Mutational analysis of a nanobody designed against a PTS sugar transporter subunit IIA

Target, PTS sugar transporter subunit IIA from a Burkholderiaceae bacterium: MDQSLLGKQDVLLDLDCQDRQGMFEAVGRYCQEQRGIAADTVVKSLAARETLGSTGLGQGVAVPHARVSGLTEPVTLFVRPKTPIAFGAPDGNPVQSFFFLLAPLDANERHLQILADVAEQLSGSQFRTQLGVSTSKEEICHLFPTRGAGAGAGVRA

Starting nanobody (both chains are numbered sequentially): QVQLQESGGGLVQAGGSLRLSCAASGSIFSRNTMGWYRQAPGKQRELLASITSDGSTDYADSVKDRFTISRDNAKNTVYLQINSLKPEDTAVYYCNSIRRLRGPILFDYWGQGTQVTVSS

This is the structural model for those sequences.
Amino acid sequence: MDQSLLGKQDVLLDLDCQDRQGMFEAVGRYCQEQRGIAADTVVKSLAARETLGSTGLGQGVAVPHARVSGLTEPVTLFVRPKTPIAFGAPDGNPVQSFFFLLAPLDANERHLQILADVAEQLSGSQFRTQLGVSTSKEEICHLFPTRGAGAGAGVRA
Amino acid sequence: QVQLQESGGGLVQAGGSLRLSCAASGSIFSRNTMGWYRQAPGKQRELLASITSDGSTDYADSVKDRFTISRDNAKNTVYLQINSLKPEDTAVYYCNSIRRLRGPILFDYWGQGTQVTVSS
Repeated sequence: MDQSLLGKQDVLLDLDCQDRQGMFEAVGRYCQEQRGIAADTVVKSLAARETLGSTGLGQGVAVPHARVSGLTEPVTLFVRPKTPIAFGAPDGNPVQSFFFLLAPLDANERHLQILADVAEQLSGSQFRTQLGVSTSKEEICHLFPTRGAGAGAGVRA
Repeated sequence: QVQLQESGGGLVQAGGSLRLSCAASGSIFSRNTMGWYRQAPGKQRELLASITSDGSTDYADSVKDRFTISRDNAKNTVYLQINSLKPEDTAVYYCNSIRRLRGPILFDYWGQGTQVTVSS
């Protein structure tokens, strides 16, 4: 069986948040519960990354990412808020589908390549349609690419 | 974890000059945009200058006549020449590196900073 980028615990559906800050806080709480990283550290790292330019891709999708102090392994998450959130995307549209990458401080170009591959999938209108109608965590996990044996990028050991 | 190391700070009289250096690991230098920022106590960190991998430079208006950024790709080192220093230039100076893969997909890397203190 090929490994996927996401397990069911890495999918947060119908998140009840009103804005970007609220979403980042929910992601921070997730990381604190699962990895022991202070939620505020995650929130600050994500917010700081956004000041270098929005991670929105347009068409209702975004790829928020940051290097985060205290992580020993990368974290990949899919998040769907209950209501689309203003995110500064280049097309001005709110975003409903978020693929997060939180990386250790020593992260490198291989980690960026994971996100670039995900962004390429999200640029496909058929993929976005399938993603948008998916209602289960398992279905969403299966939509995102798996890596071949030994590739390891974004997959936990 | 130290991938960027600043040096060359110190105490200098007003009107003086310093040359700051930032040595980087090769993996975060050769294709990256390098930059210098500063932060004084109680102030926001501000971008001073940046230089792309192909040598294009950009400067904050506040410093563009006094500061010069350059890079030495053989040494994986970026420099900031800071001239005609004023007490207002007193700050911690930070080097950063930005690796952009495409579009919004990037990592940013930061050094620990070097103190510059300008006495009147």

All structures and binding effects described here were computed rather than measured.

1. The binder was altered by L101H, which loosened its predicted grip on the target. In CDR3, leucine had packed against target L112 and Q113; histidine kept the former contact and hydrogen-bonded to the latter. Binder R31 lost its salt bridge to target E109, and binder Y109 its hydrogen bond to the target A107 backbone, probably outweighing small packing gains elsewhere. The starting design remained the current lead.

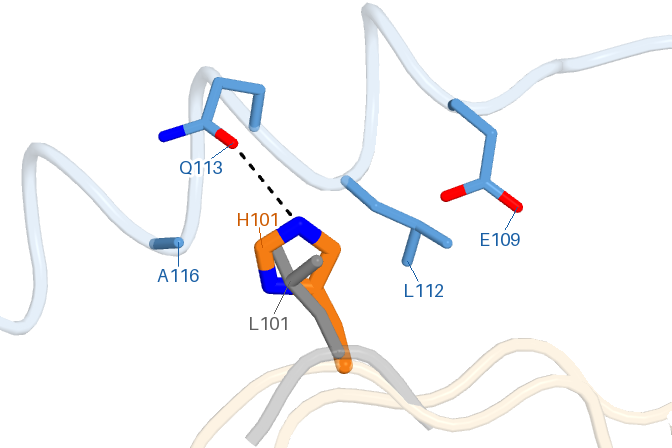
L101H near target L112 and Q113, with the old side chain gray, the new one orange and target residues blue. Dashes in these pictures mark polar contacts in a single prediction; the text goes by what most predictions agree on, which may be fewer bonds.

2. R102K did not appreciably move predicted binding. This CDR3 arginine only grazed target A116 and E120, and lysine still grazed E120. Exchanging positive side chains at so loose a contact presumably cost little, and the current lead was kept.

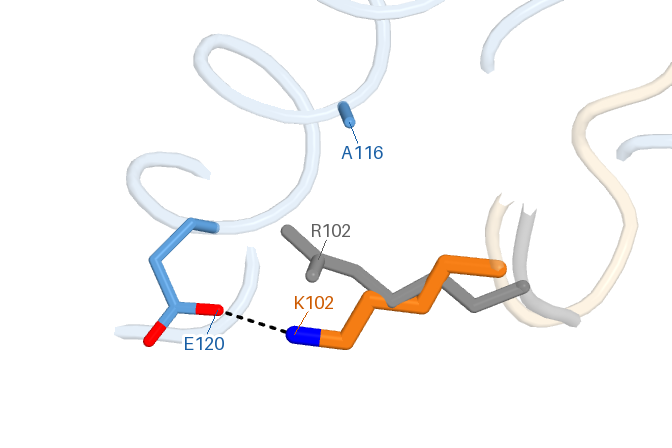
R102K with target A116 and E120.

3. Against the current lead, D108W lost heavily on predicted affinity. The CDR3 aspartate had packed on target L52 and made a backbone hydrogen bond to target R67. The mutant could not be placed reliably on the target, suggesting that a bulky, uncharged indole was ill suited to this site.

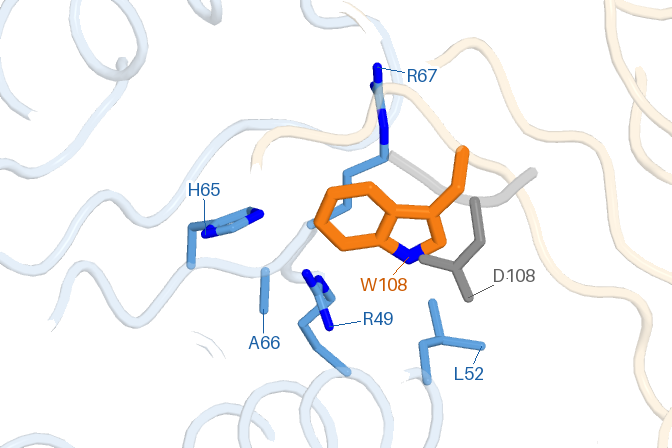
D108W with target R49, L52 and R67.

4. L101E+I105V behaved in the model as a severely compromised binder. In CDR3, E101 kept target L112 but lost Q113, while the shorter V105 kept target L112 and L115 but lost A116. Binder R31 and Y109 again lost their polar contacts. Either a charge near target E109 or thinner hydrophobic packing could have been responsible.

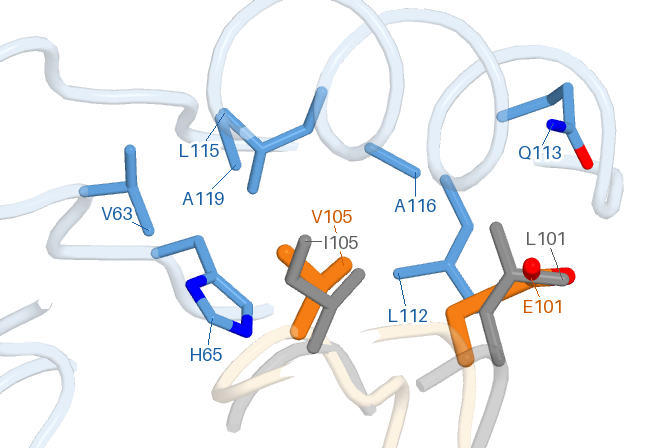
L101E+I105V with target L112, Q113, L115 and A116.

5. R31K+L106N was classified computationally as affinity-reducing. In CDR1, lysine barely reached target E109, with which arginine had formed a salt bridge. In CDR3, N106 preserved the backbone hydrogen bond to target H65 but replaced leucine's packing on target R49 with a hydrogen bond. The two effects could not be separated.

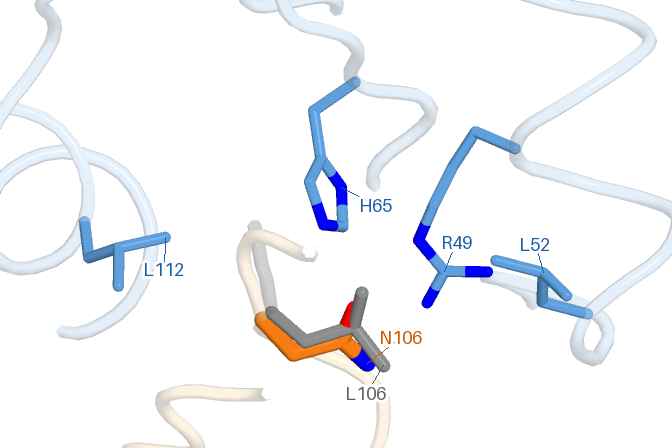
L106N with target R49, L52 and H65.

6. I105R+F107V was predicted to leave the nanobody a far poorer binder, and no reliable pose emerged. I105 had rested on target helix residues L112, L115 and A116, and F107 had spanned a broad surface including target H65, R67, H111 and L112. Placing charge on the first patch and shrinking the cover of the second were both plausible causes.

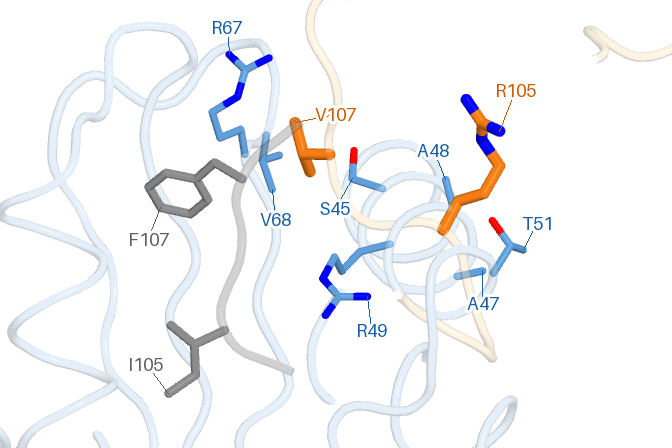
I105R+F107V laid onto the earlier design's pose, with target A48, R49, T51 and R67.

7. Introducing Y109L weakened the modelled hold on the target. Leucine still packed on target R67 but, lacking a hydroxyl, could not reproduce tyrosine's hydrogen bond to the target A107 backbone. Nearby in CDR3, F107 lost target A103, A107 and H111, so the tyrosine may also have helped to seat it.

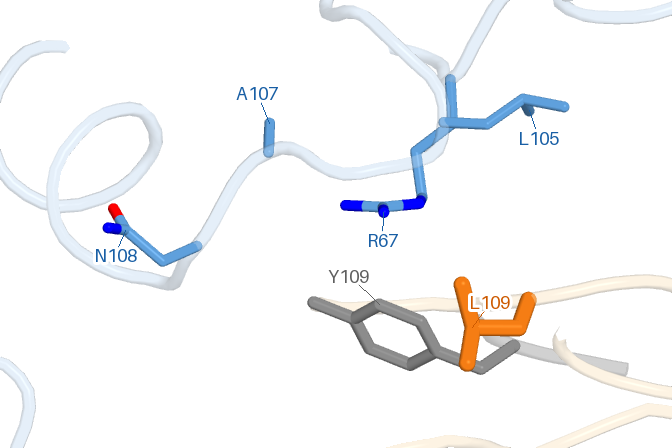
Y109L with target R67, A107 and N108.

8. P104H greatly impaired predicted binding. The CDR3 proline had packed on target loop residues T55 and L57 and made backbone hydrogen bonds to target R49 and H65. Histidine retained only the bond to R49. Proline's compact ring, which restricts the backbone, probably held the loop in a suitable shape.

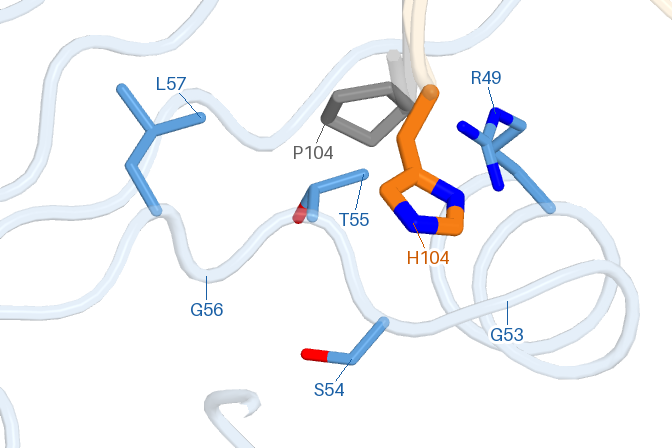
P104H with target R49, T55 and L57.

9. L101I+F107M won on predicted affinity and became the current lead. I101 added target E109 to its contacts with L112 and Q113. M107 covered less surface than phenylalanine, settling on target N108, E109 and L112. Binder Y37 and I98 gained contact with target L52, and binder R45 with target T51, although the R31 salt bridge, the Y109 hydrogen bond and P104's packing on target T55 were lost. The altered packing apparently outweighed these losses, but neither mutation could be credited alone.

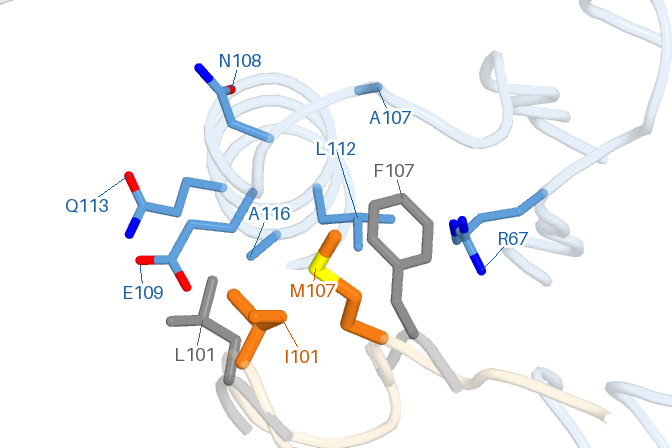
L101I+F107M with target N108, E109, L112 and Q113.

10. I101M, made in this new background, behaved as a compromised binder in the calculations. Methionine touched only target L112, giving up E109 and Q113, and binder I105 lost target V63, although P104 regained target T55. The branched, less flexible isoleucine seemed to fit this helix face better.

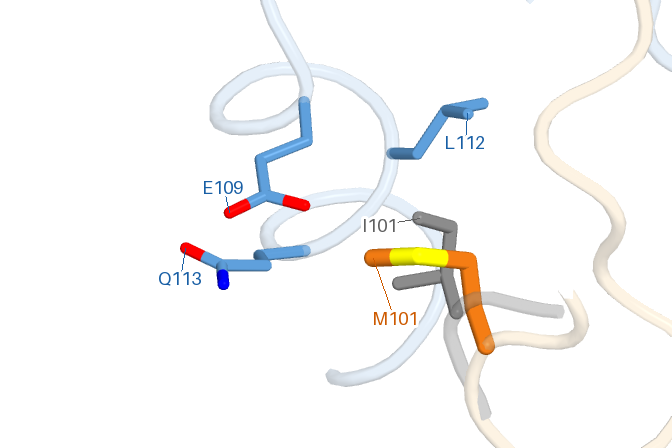
I101M with target E109, L112 and Q113.

11. D108E was classed as affinity-enhancing by prediction and was carried forward. Glutamate kept the packing on target L52 and the backbone hydrogen bond to target R67, while adding packing on target R49 and a hydrogen bond to the R67 backbone. Its extra methylene probably supplied reach while preserving a negative charge near these arginines.

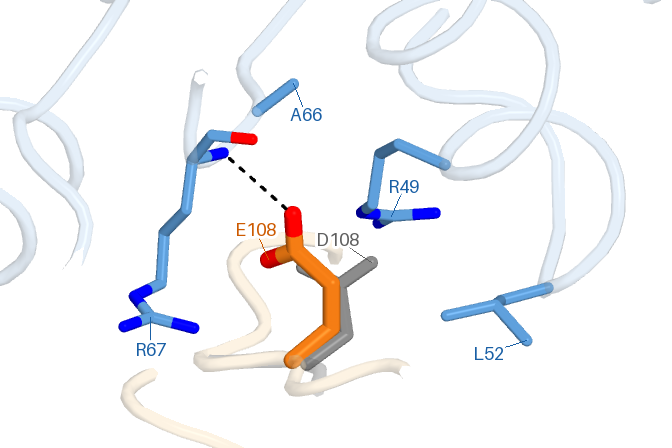
D108E with target R49, L52 and R67.

12. Against the current lead, Y109K was expected to make a poorer binder. Tyrosine had still packed on target R67, whereas lysine found no stable partner. Loss of the ring, perhaps compounded by repulsion from the arginine, was a likely explanation.

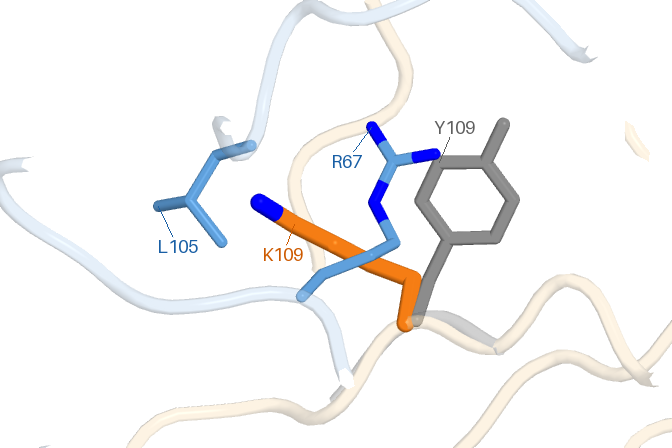
Y109K with target R67 and L105.

13. The binder was altered by I98H, and its computed grip tightened. Near the start of CDR3, isoleucine had made only marginal contact with target L52. Histidine packed against that leucine, as binder N96 now did too, suggesting that the flat ring allowed a closer fit. This mutant became the current lead.

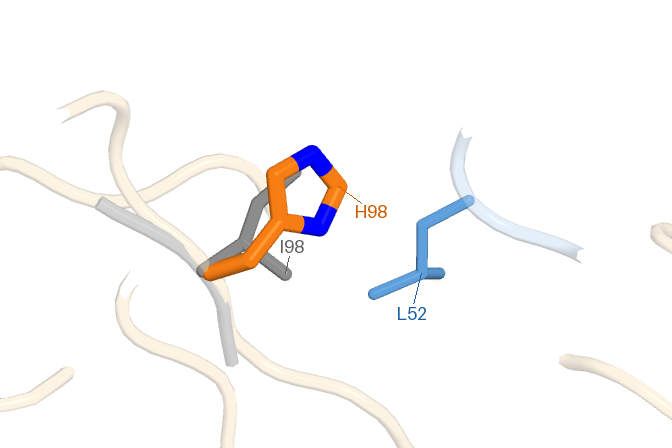
I98H with target L52.

14. M107Y sharply impaired predicted binding. Methionine had packed on target N108, E109 and L112, but tyrosine yielded no dependable pose. Since phenylalanine had been accommodated in the starting design, the ring alone was an insufficient explanation; the added hydroxyl or the changed surroundings may have mattered.

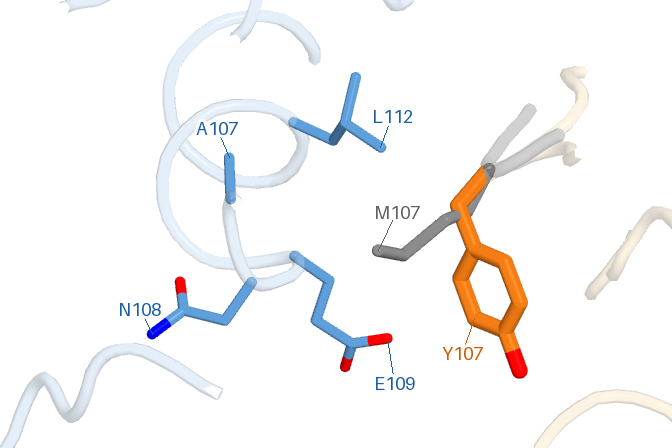
M107Y laid onto the earlier design's pose, with target N108, E109 and L112.

15. P104I fell far behind the current lead on modelled affinity. Proline had retained its backbone hydrogen bond to target R49 and its packing on target L57, whereas the mutant could not be positioned with confidence. Together with P104H, this suggested a need for proline's geometry rather than hydrophobicity alone.

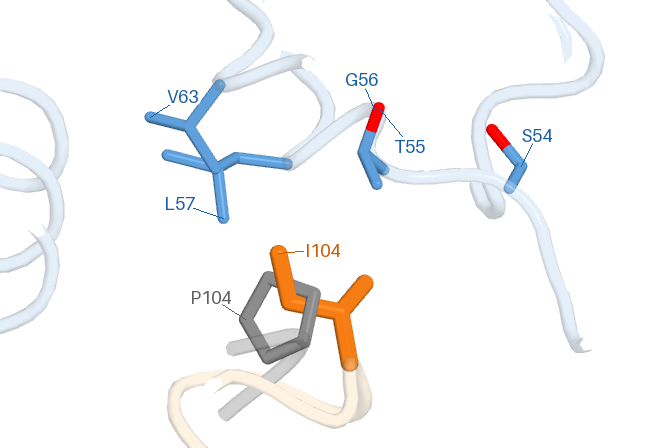
P104I with target T55, L57 and V63.

16. N96I behaved as a severely compromised binder in the model. At the base of CDR3, asparagine had packed on target L52, but isoleucine made no lasting target contact and the pose shifted. Binder Y37 lost target L52 and binder I101 lost target L112 and Q113, while binder Q44 and P104 met target T41 and T55, respectively. The contacts did not reveal what triggered the shift.

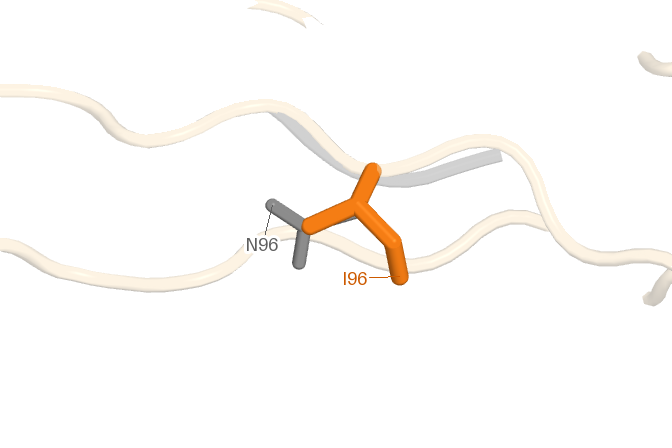
N96I with the old binder laid onto the new pose, where no target residue lies close enough to be drawn.

The best design, mutant 13, carried I98H+L101I+F107M+D108E. It had a confidently modelled interface and was predicted to bind far better than the starting nanobody.

Final sequence: QVQLQESGGGLVQAGGSLRLSCAASGSIFSRNTMGWYRQAPGKQRELLASITSDGSTDYADSVKDRFTISRDNAKNTVYLQINSLKPEDTAVYYCNSHRRIRGPILMEYWGQGTQVTVSS

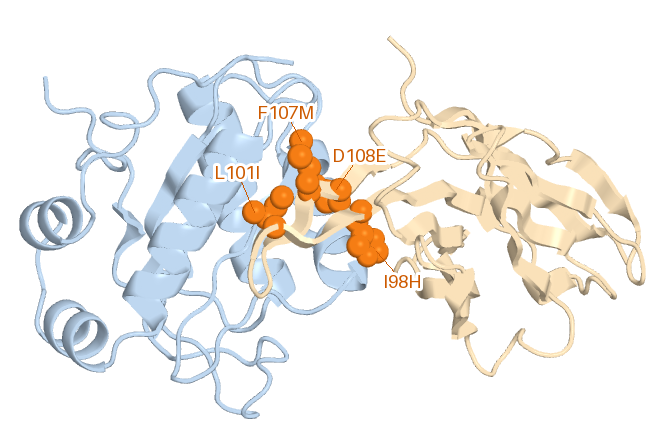
The final complex, with the target pale blue, the binder pale orange and side chains differing from the start shown as orange spheres.

Overall, the predictions favored an interface carried mainly by CDR3. Around target L112, they favored nonpolar side chains: isoleucine at binder 101 and 105, and methionine at 107, although methionine's benefit was not isolated. Binder P104 and L106 supplied backbone hydrogen bonds to target R49 and H65, respectively, with proline strongly preferred at 104. Beside target R49 and R67, glutamate was favored at binder 108, and tyrosine at 109 packed on R67. Target L52 was best served by binder H98 and N96, joined by framework Y37 and W110. In the final model, binder R99 formed a salt bridge with target E109, and binder R102 with target D117 and E120, though lysine had earlier been tolerated at 102.

The predictions argued against histidine or methionine at binder 101, histidine or isoleucine at 104, tyrosine at 107, tryptophan at 108, leucine or lysine at 109, and isoleucine at 96. Charge at 101 or 105, valine at 105 or 107, lysine at 31 and asparagine at 106 were also suspect, but were tested only in paired mutations.